Student: The target is hydrogenase maturation factor HypA from Eubacteriales: MHEVSIMGDIFNIVNENIVNYKMKKVNKILLKVGEFTCVQEDALQFAFEAFSKDTVAEGAELIIDRVEATAKCSNCEEIFKITFVNKICPKCQTFSNNIVTGYELLLQEIEGE

The starting minibinder is: NELERTIAALEKILRKIIRESRRQPLSKEKRRKVMRAIRVARRIIAEGDEEDLKLLLIAAKLFYDVIFNN

The predicted pose of the binder on its target:
Amino acid sequence: MHEVSIMGDIFNIVNENIVNYKMKKVNKILLKVGEFTCVQEDALQFAFEAFSKDTVAEGAELIIDRVEATAKCSNCEEIFKITFVNKICPKCQTFSNNIVTGYELLLQEIEGE
Amino acid sequence: NELERTIAALEKILRKIIRESRRQPLSKEKRRKVMRAIRVARRIIAEGDEEDLKLLLIAAKLFYDVIFNN
């Protein structure tokens, strides 16, 4: 249960960008969030509303881009959807733990003035 | 203990958020944000450890100011 702590960390990065680019207002923030992070969007939105207070990002739109968890087959190299409990290539019926997507937690875009 | 005091403070700020949301008309967007905040806070109180609850308390107080102190 770390969505509030995660948003705090993200907002440190947002503040660094605000300072580095001398932004006067932030209108949009785009986060890429992988399925395997288990981070809930509602919690991120709540934390953003709180942490953006009295910053140039107050009132900005937080957009969350969810990324499916996928793995690459060790036999046929097919990229396929996975869950924590099912990582079997549908073509080869072989297990793969070569995870390609699903653990993303990154600031993809800051838009503003 | 410190955990119990933190939970009590969280319940107090949540009651304050709920009371204030009923006392004044809120825009559609603000009402959505309040309902979301209540839902998130109740989950974290039920599932979170002491550090999560302390961070939640800080965030809830800031959230109150954002929504109700124009």

All structures and binding effects here are computed, and none has been tested experimentally.

Binder Lys33 forms a salt bridge with target Glu49. Is the K33R mutant a stronger binder than the start?

Tutor: No, it is predicted to be weaker, with no reliable bound pose. Arginine keeps the charge, so side-chain shape may matter. The start remains the incumbent, the design each mutation is made on until one beats it.

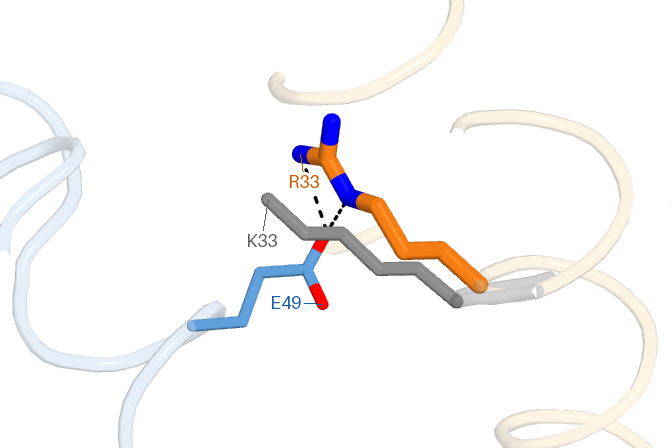
K33R near target Glu49, with the old side chain gray, the new one orange and target residues blue. Throughout, dashed lines are the polar contacts of just the one model drawn; the text goes by what most predictions agree on, which may be fewer bonds.

Student: Binder Arg39, in helix 2, pairs with target Asp42. How does R39S alter the interaction?

Tutor: The modelled interaction is diminished, and the pose is uncertain. Serine is short and neutral, so it presumably gives up the salt bridge.

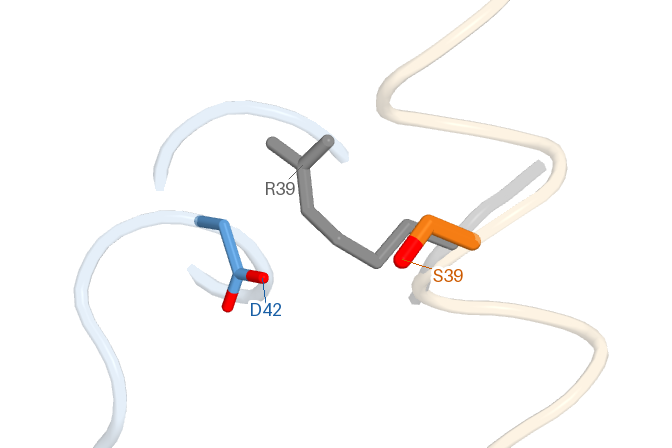
R39S near target Asp42.

Student: Does R39Y, replacing that same partner of Asp42, undermine what the incumbent does well?

Tutor: Yes, severely, in the prediction. The ring cannot be placed reliably, but it may add awkward bulk to the loss of charge.

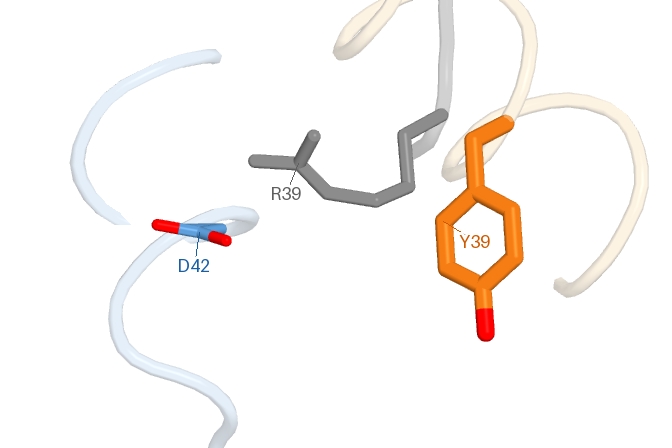
R39Y near target Asp42.

Student: One turn along, binder Arg43 makes a salt bridge with target Glu3 and lies against target Gln40, hydrogen-bonding to it. Would R43S disrupt binding?

Tutor: Yes, predicted binding is badly disrupted, and no clear pose emerges. Serine probably reaches neither partner.

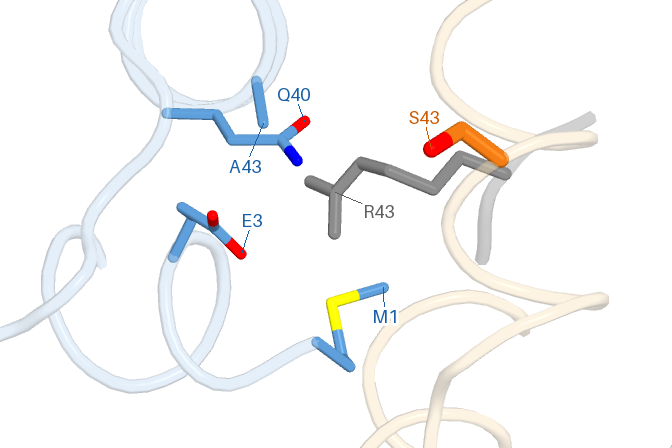
R43S with target Met1, Glu3, Gln40 and Ala43.

Student: Binder Ala37, in helix 2, rests against target Phe46. Tighter or looser binding after A37S?

Tutor: Much looser, as modelled. The new contacts are unresolved, but a hydroxyl may be costly to bury against an aromatic ring without a hydrogen-bond partner.

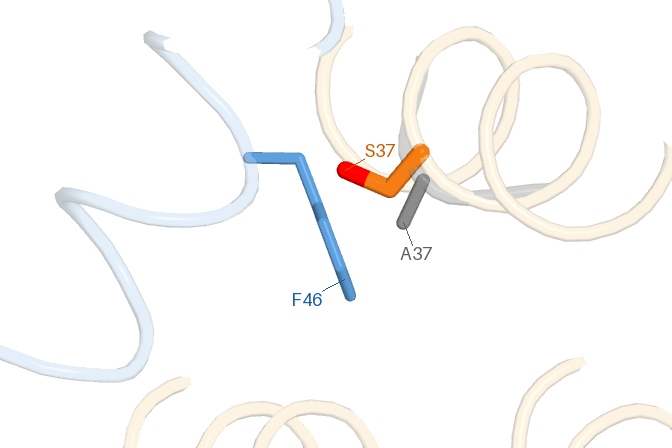
A37S laid onto the incumbent's pose, beside target Phe46.

Student: In helix 3, binder Leu62 touches target Ala50. Is L62F a stronger binder than the incumbent?

Tutor: No, it is predicted to be far weaker, without a dependable pose. A rigid ring may not fit where leucine does.

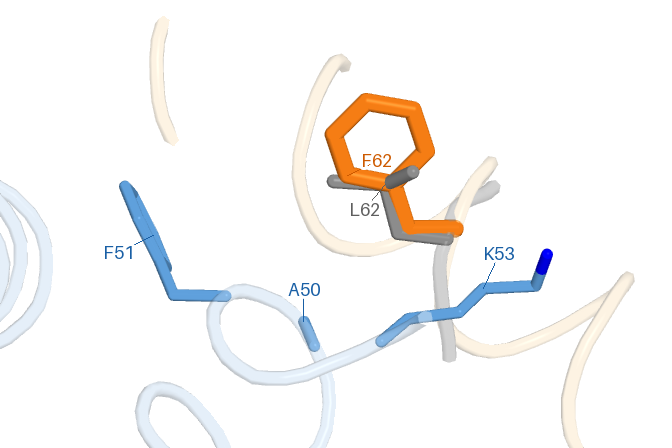
L62F with target Ala50, Phe51 and Lys53.

Student: Binder Ile44, in helix 2, only grazes target Val4. What does I44K do to the interaction?

Tutor: The computed interaction is diminished and the pose is in doubt. So slight a contact doesn't readily explain the loss.

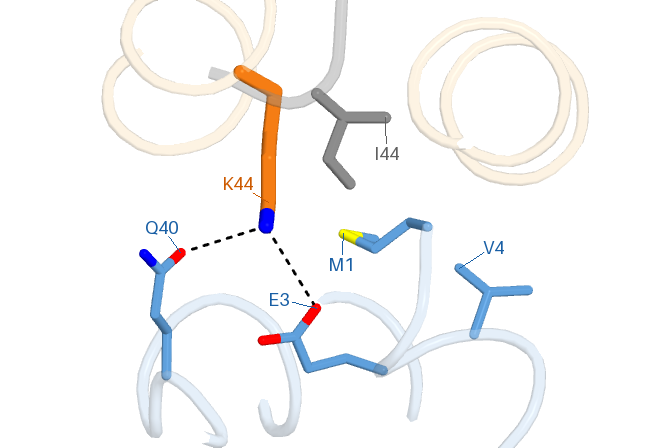
I44K with target Met1, Glu3, Val4 and Gln40.

Student: Binder Val66, in helix 3, leans on target Lys53. Does V66E undermine the incumbent?

Tutor: Yes, predicted binding falls, and no trustworthy pose shows a salt bridge with that lysine. Perhaps nonpolar contact matters more here, or nearby target Glu49 and Glu58 repel the new charge.

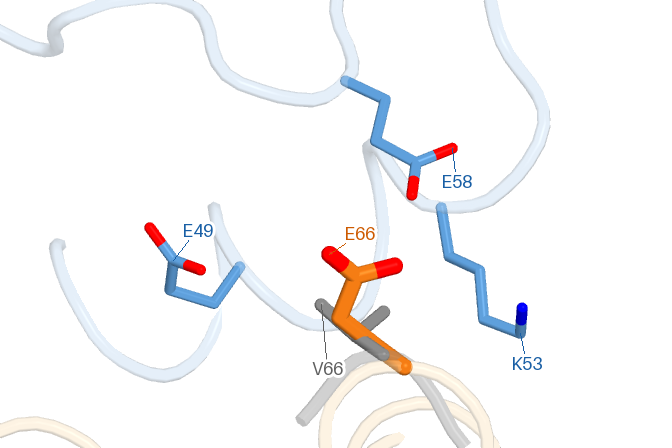
V66E with target Glu49, Lys53 and Glu58.

Student: Would R43Y, replacing the binder arginine that holds target Glu3 and Gln40, disrupt binding?

Tutor: Yes, modelled binding suffers greatly, and the pose is unresolved. Tyrosine is large and can hydrogen-bond, which suggests those traits cannot stand in for a flexible, positive side chain.

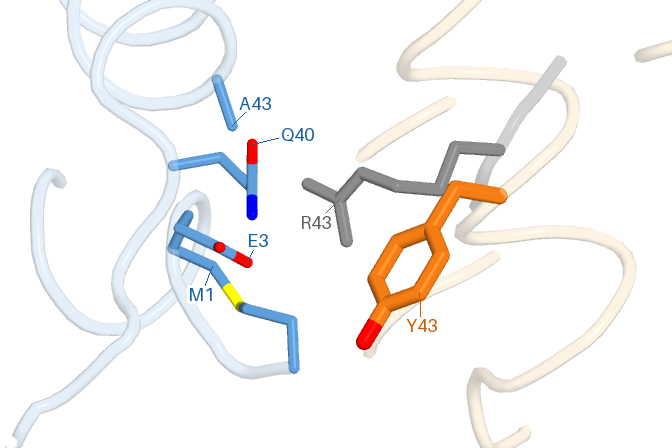
R43Y with target Met1, Glu3, Gln40 and Ala43.

Student: Back at the binder leucine on target Ala50, tighter or looser after L62Y?

Tutor: Far looser, by prediction, with no firm placement. It echoes phenylalanine, strengthening the inference that rings suit this spot poorly.

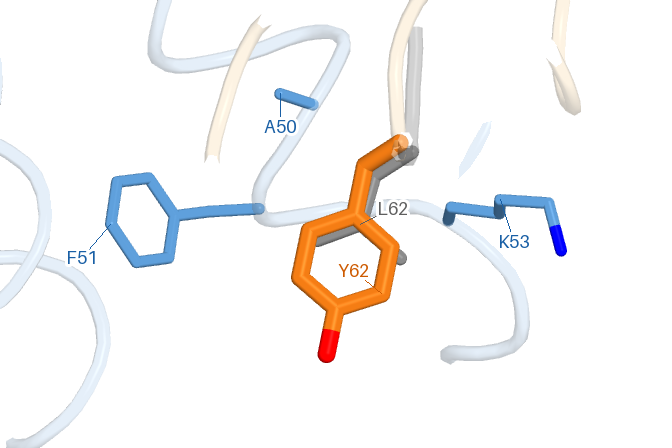
L62Y with target Ala50, Phe51 and Lys53.

Student: A37F swaps the binder methyl group touching target Phe46 for an aromatic side chain. Is this mutant stronger?

Tutor: No, it is expected to be much weaker. Rings can stack, but no credible pose shows that here. There may be room only for something small.

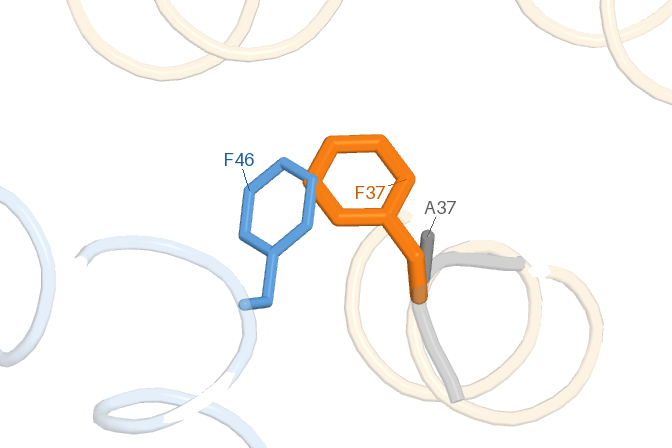
A37F laid onto the incumbent's pose, beside target Phe46.

Student: Binder Leu56 meets target Phe46 from helix 3. How does L56K change the interaction?

Tutor: It is sharply diminished in the prediction. Lysine's position is uncertain, but it probably brings a charge into a hydrophobic contact, where shedding water is costly.

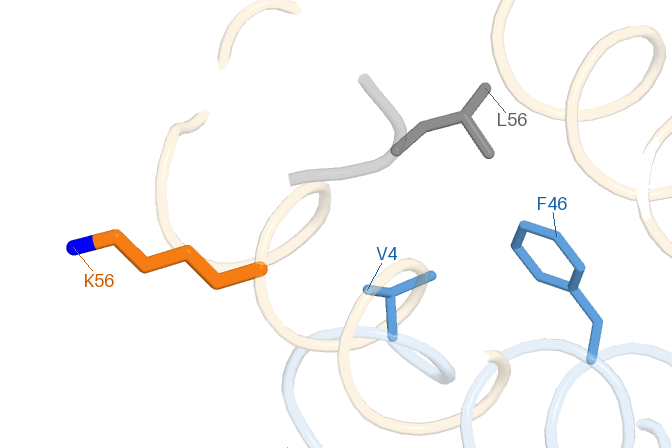
L56K laid onto the incumbent's pose, with target Val4 and Phe46.

Student: Does A37Y, again at the binder alanine against target Phe46, undermine the incumbent?

Tutor: Yes, heavily, as computed, and the pose is unclear. With serine and both rings faring badly, the position seems to need a side chain that is both small and nonpolar.

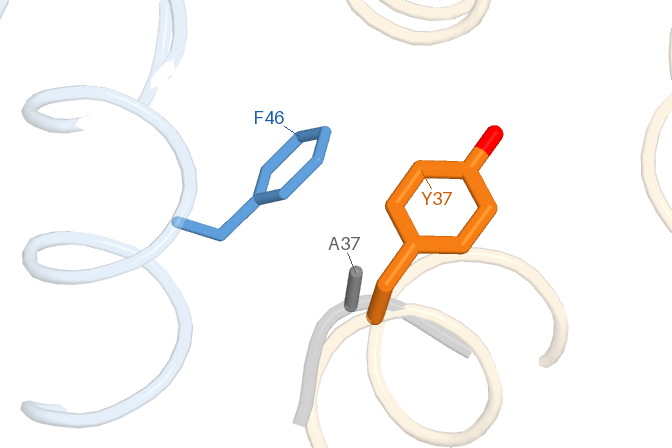
A37Y beside target Phe46.

Student: L62A trims the binder leucine that touches target Ala50. Would that disrupt binding?

Tutor: Yes, predicted binding is disrupted, though less than with the rings. The pose is unreliable, but leaving a gap may cost less than overfilling the space.

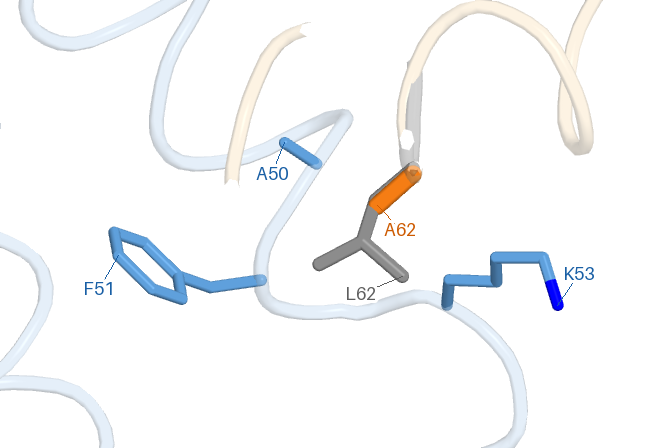
L62A with target Ala50, Phe51 and Lys53.

Student: Binder Val40, in helix 2, nestles among target Asp42, Ala43 and Phe46. Tighter or looser after V40F?

Tutor: Much looser, as modelled, with no convincing arrangement. Valine is already closely surrounded, so phenylalanine probably forces the surfaces apart.

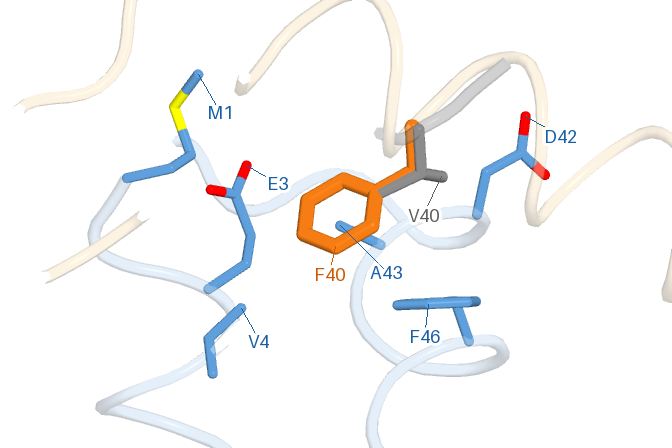
V40F with target residues including Asp42, Ala43 and Phe46.

Student: R43G removes the binder side chain that reaches target Glu3 and Gln40. Is this mutant stronger than the incumbent?

Tutor: No, it is predicted to be far weaker, and its pose is undetermined. Glycine can loosen a helix, but serine and tyrosine also do badly, so losing arginine's contacts is the likelier shared cause.

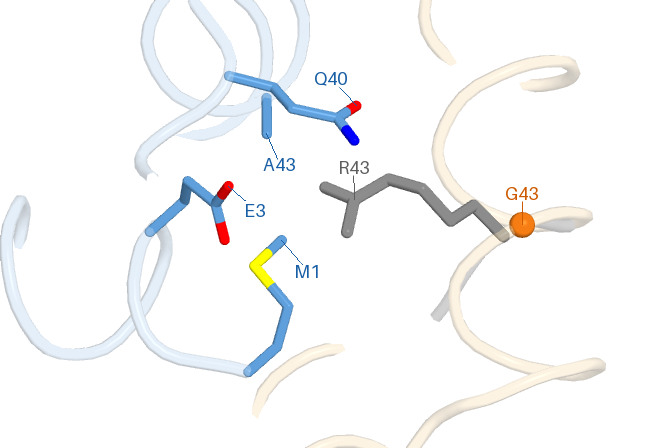
R43G with target Met1, Glu3, Gln40 and Ala43.

Student: Binder Asp52, in helix 3, just brushes target Met1 and His2. How does D52E alter the interaction?

Tutor: The predicted interaction is greatly enhanced, and this mutant becomes the incumbent. Glu52 lies against target His2 and Val4 and hydrogen-bonds to the backbone of target Glu3, Val4 and Ser5. Elsewhere, binder Asp49 gains a hydrogen bond to target His2, and binder Val66 gains contact with target Glu49.

The charge is unchanged, so reach is the likely reason. Backbone NH groups at the start of a helix lack partners within it, and an extra methylene may let the carboxylate cap them. That apparently outweighs the like charge of target Glu3 close by.

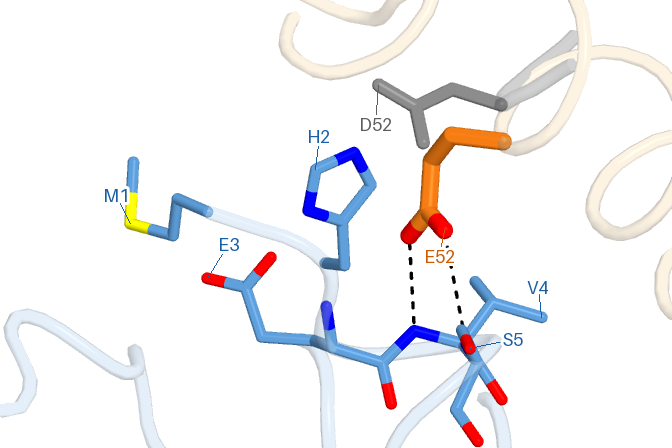
D52E with target Met1, His2, Glu3, Val4 and Ser5.

Student: With Glu52 in place, binder Ala59 in helix 3 touches target Phe46 and Phe51. Does A59F undermine what this incumbent does well?

Tutor: Yes, predicted binding drops steeply, and no pose is well supported. As at binder position 37, alanine probably allows a close approach that a ring would block. Ala59 stays.

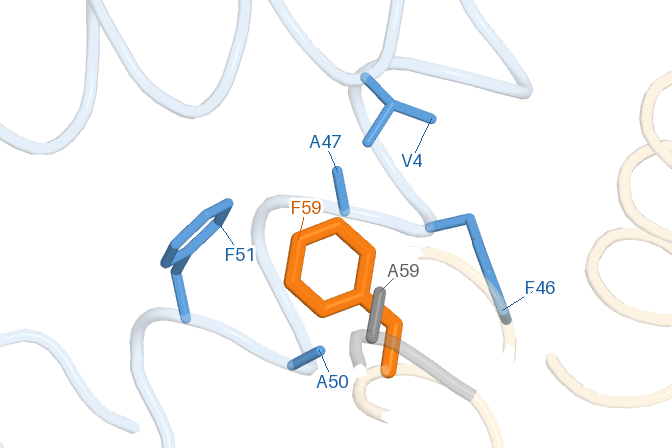
A59F with target Val4, Phe46, Ala47, Ala50 and Phe51.

Student: Binder Val66 now contacts target Glu49 and Lys53. Would V66L disrupt binding?

Tutor: No, it enhances predicted binding and is kept. Leu66 retains those contacts and extends to target Glu58. Binder Leu62 gains contact with target Lys53, while binder Phe63 loses its contact with target Glu49. Leucine may cover more of the hydrocarbon stems of these charged side chains, without the charge that glutamate brings to this position.

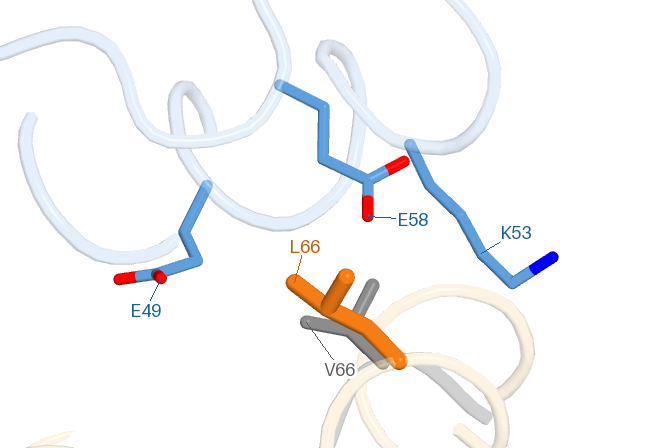
V66L with target Glu49, Lys53 and Glu58.

Student: Which design ranks highest overall?

Tutor: The one carrying D52E and V66L, predicted to bind far better than the start: NELERTIAALEKILRKIIRESRRQPLSKEKRRKVMRAIRVARRIIAEGDEEELKLLLIAAKLFYDLIFNN

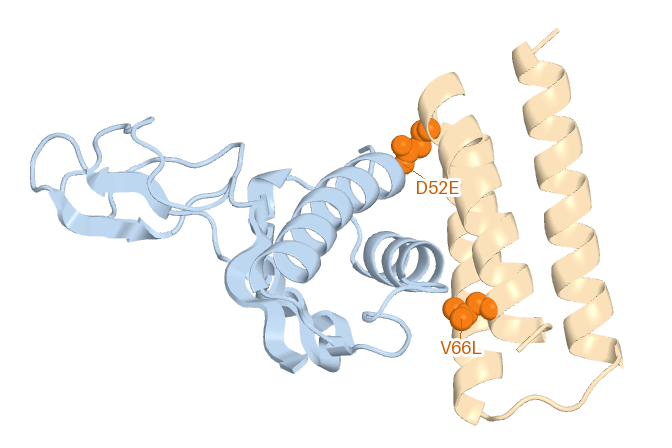
The final complex, with the target pale blue, the binder pale orange and the side chains that differ from the start as orange spheres.

Student: What does this target want from a binder?

Tutor: The predictions favor a snug nonpolar patch around target Phe46, Ala50 and Phe51. On the binder, that means small Ala37 and Ala59, with aliphatic Val40, Leu56 and Leu62. Leu66 extends the packing toward target Lys53 and Glu58.

Around that patch, they favor positive binder residues facing target acids: Lys33 with Glu49, Arg39 with Asp42, and Arg43 with Glu3. At binder position 52 they favor glutamate, long enough to reach the backbone near the target's N-terminus.

They disfavor aromatic rings at binder positions 37, 39, 40, 43, 59 and 62, and polar or charged replacements at 37, 44, 56 and 66. Shrinking Leu62 or replacing the salt-bridging residues also lowers predicted binding, even when the change is only lysine to arginine. Those mutants lack reliable poses, so the ranking is firmer than the reasons offered for it.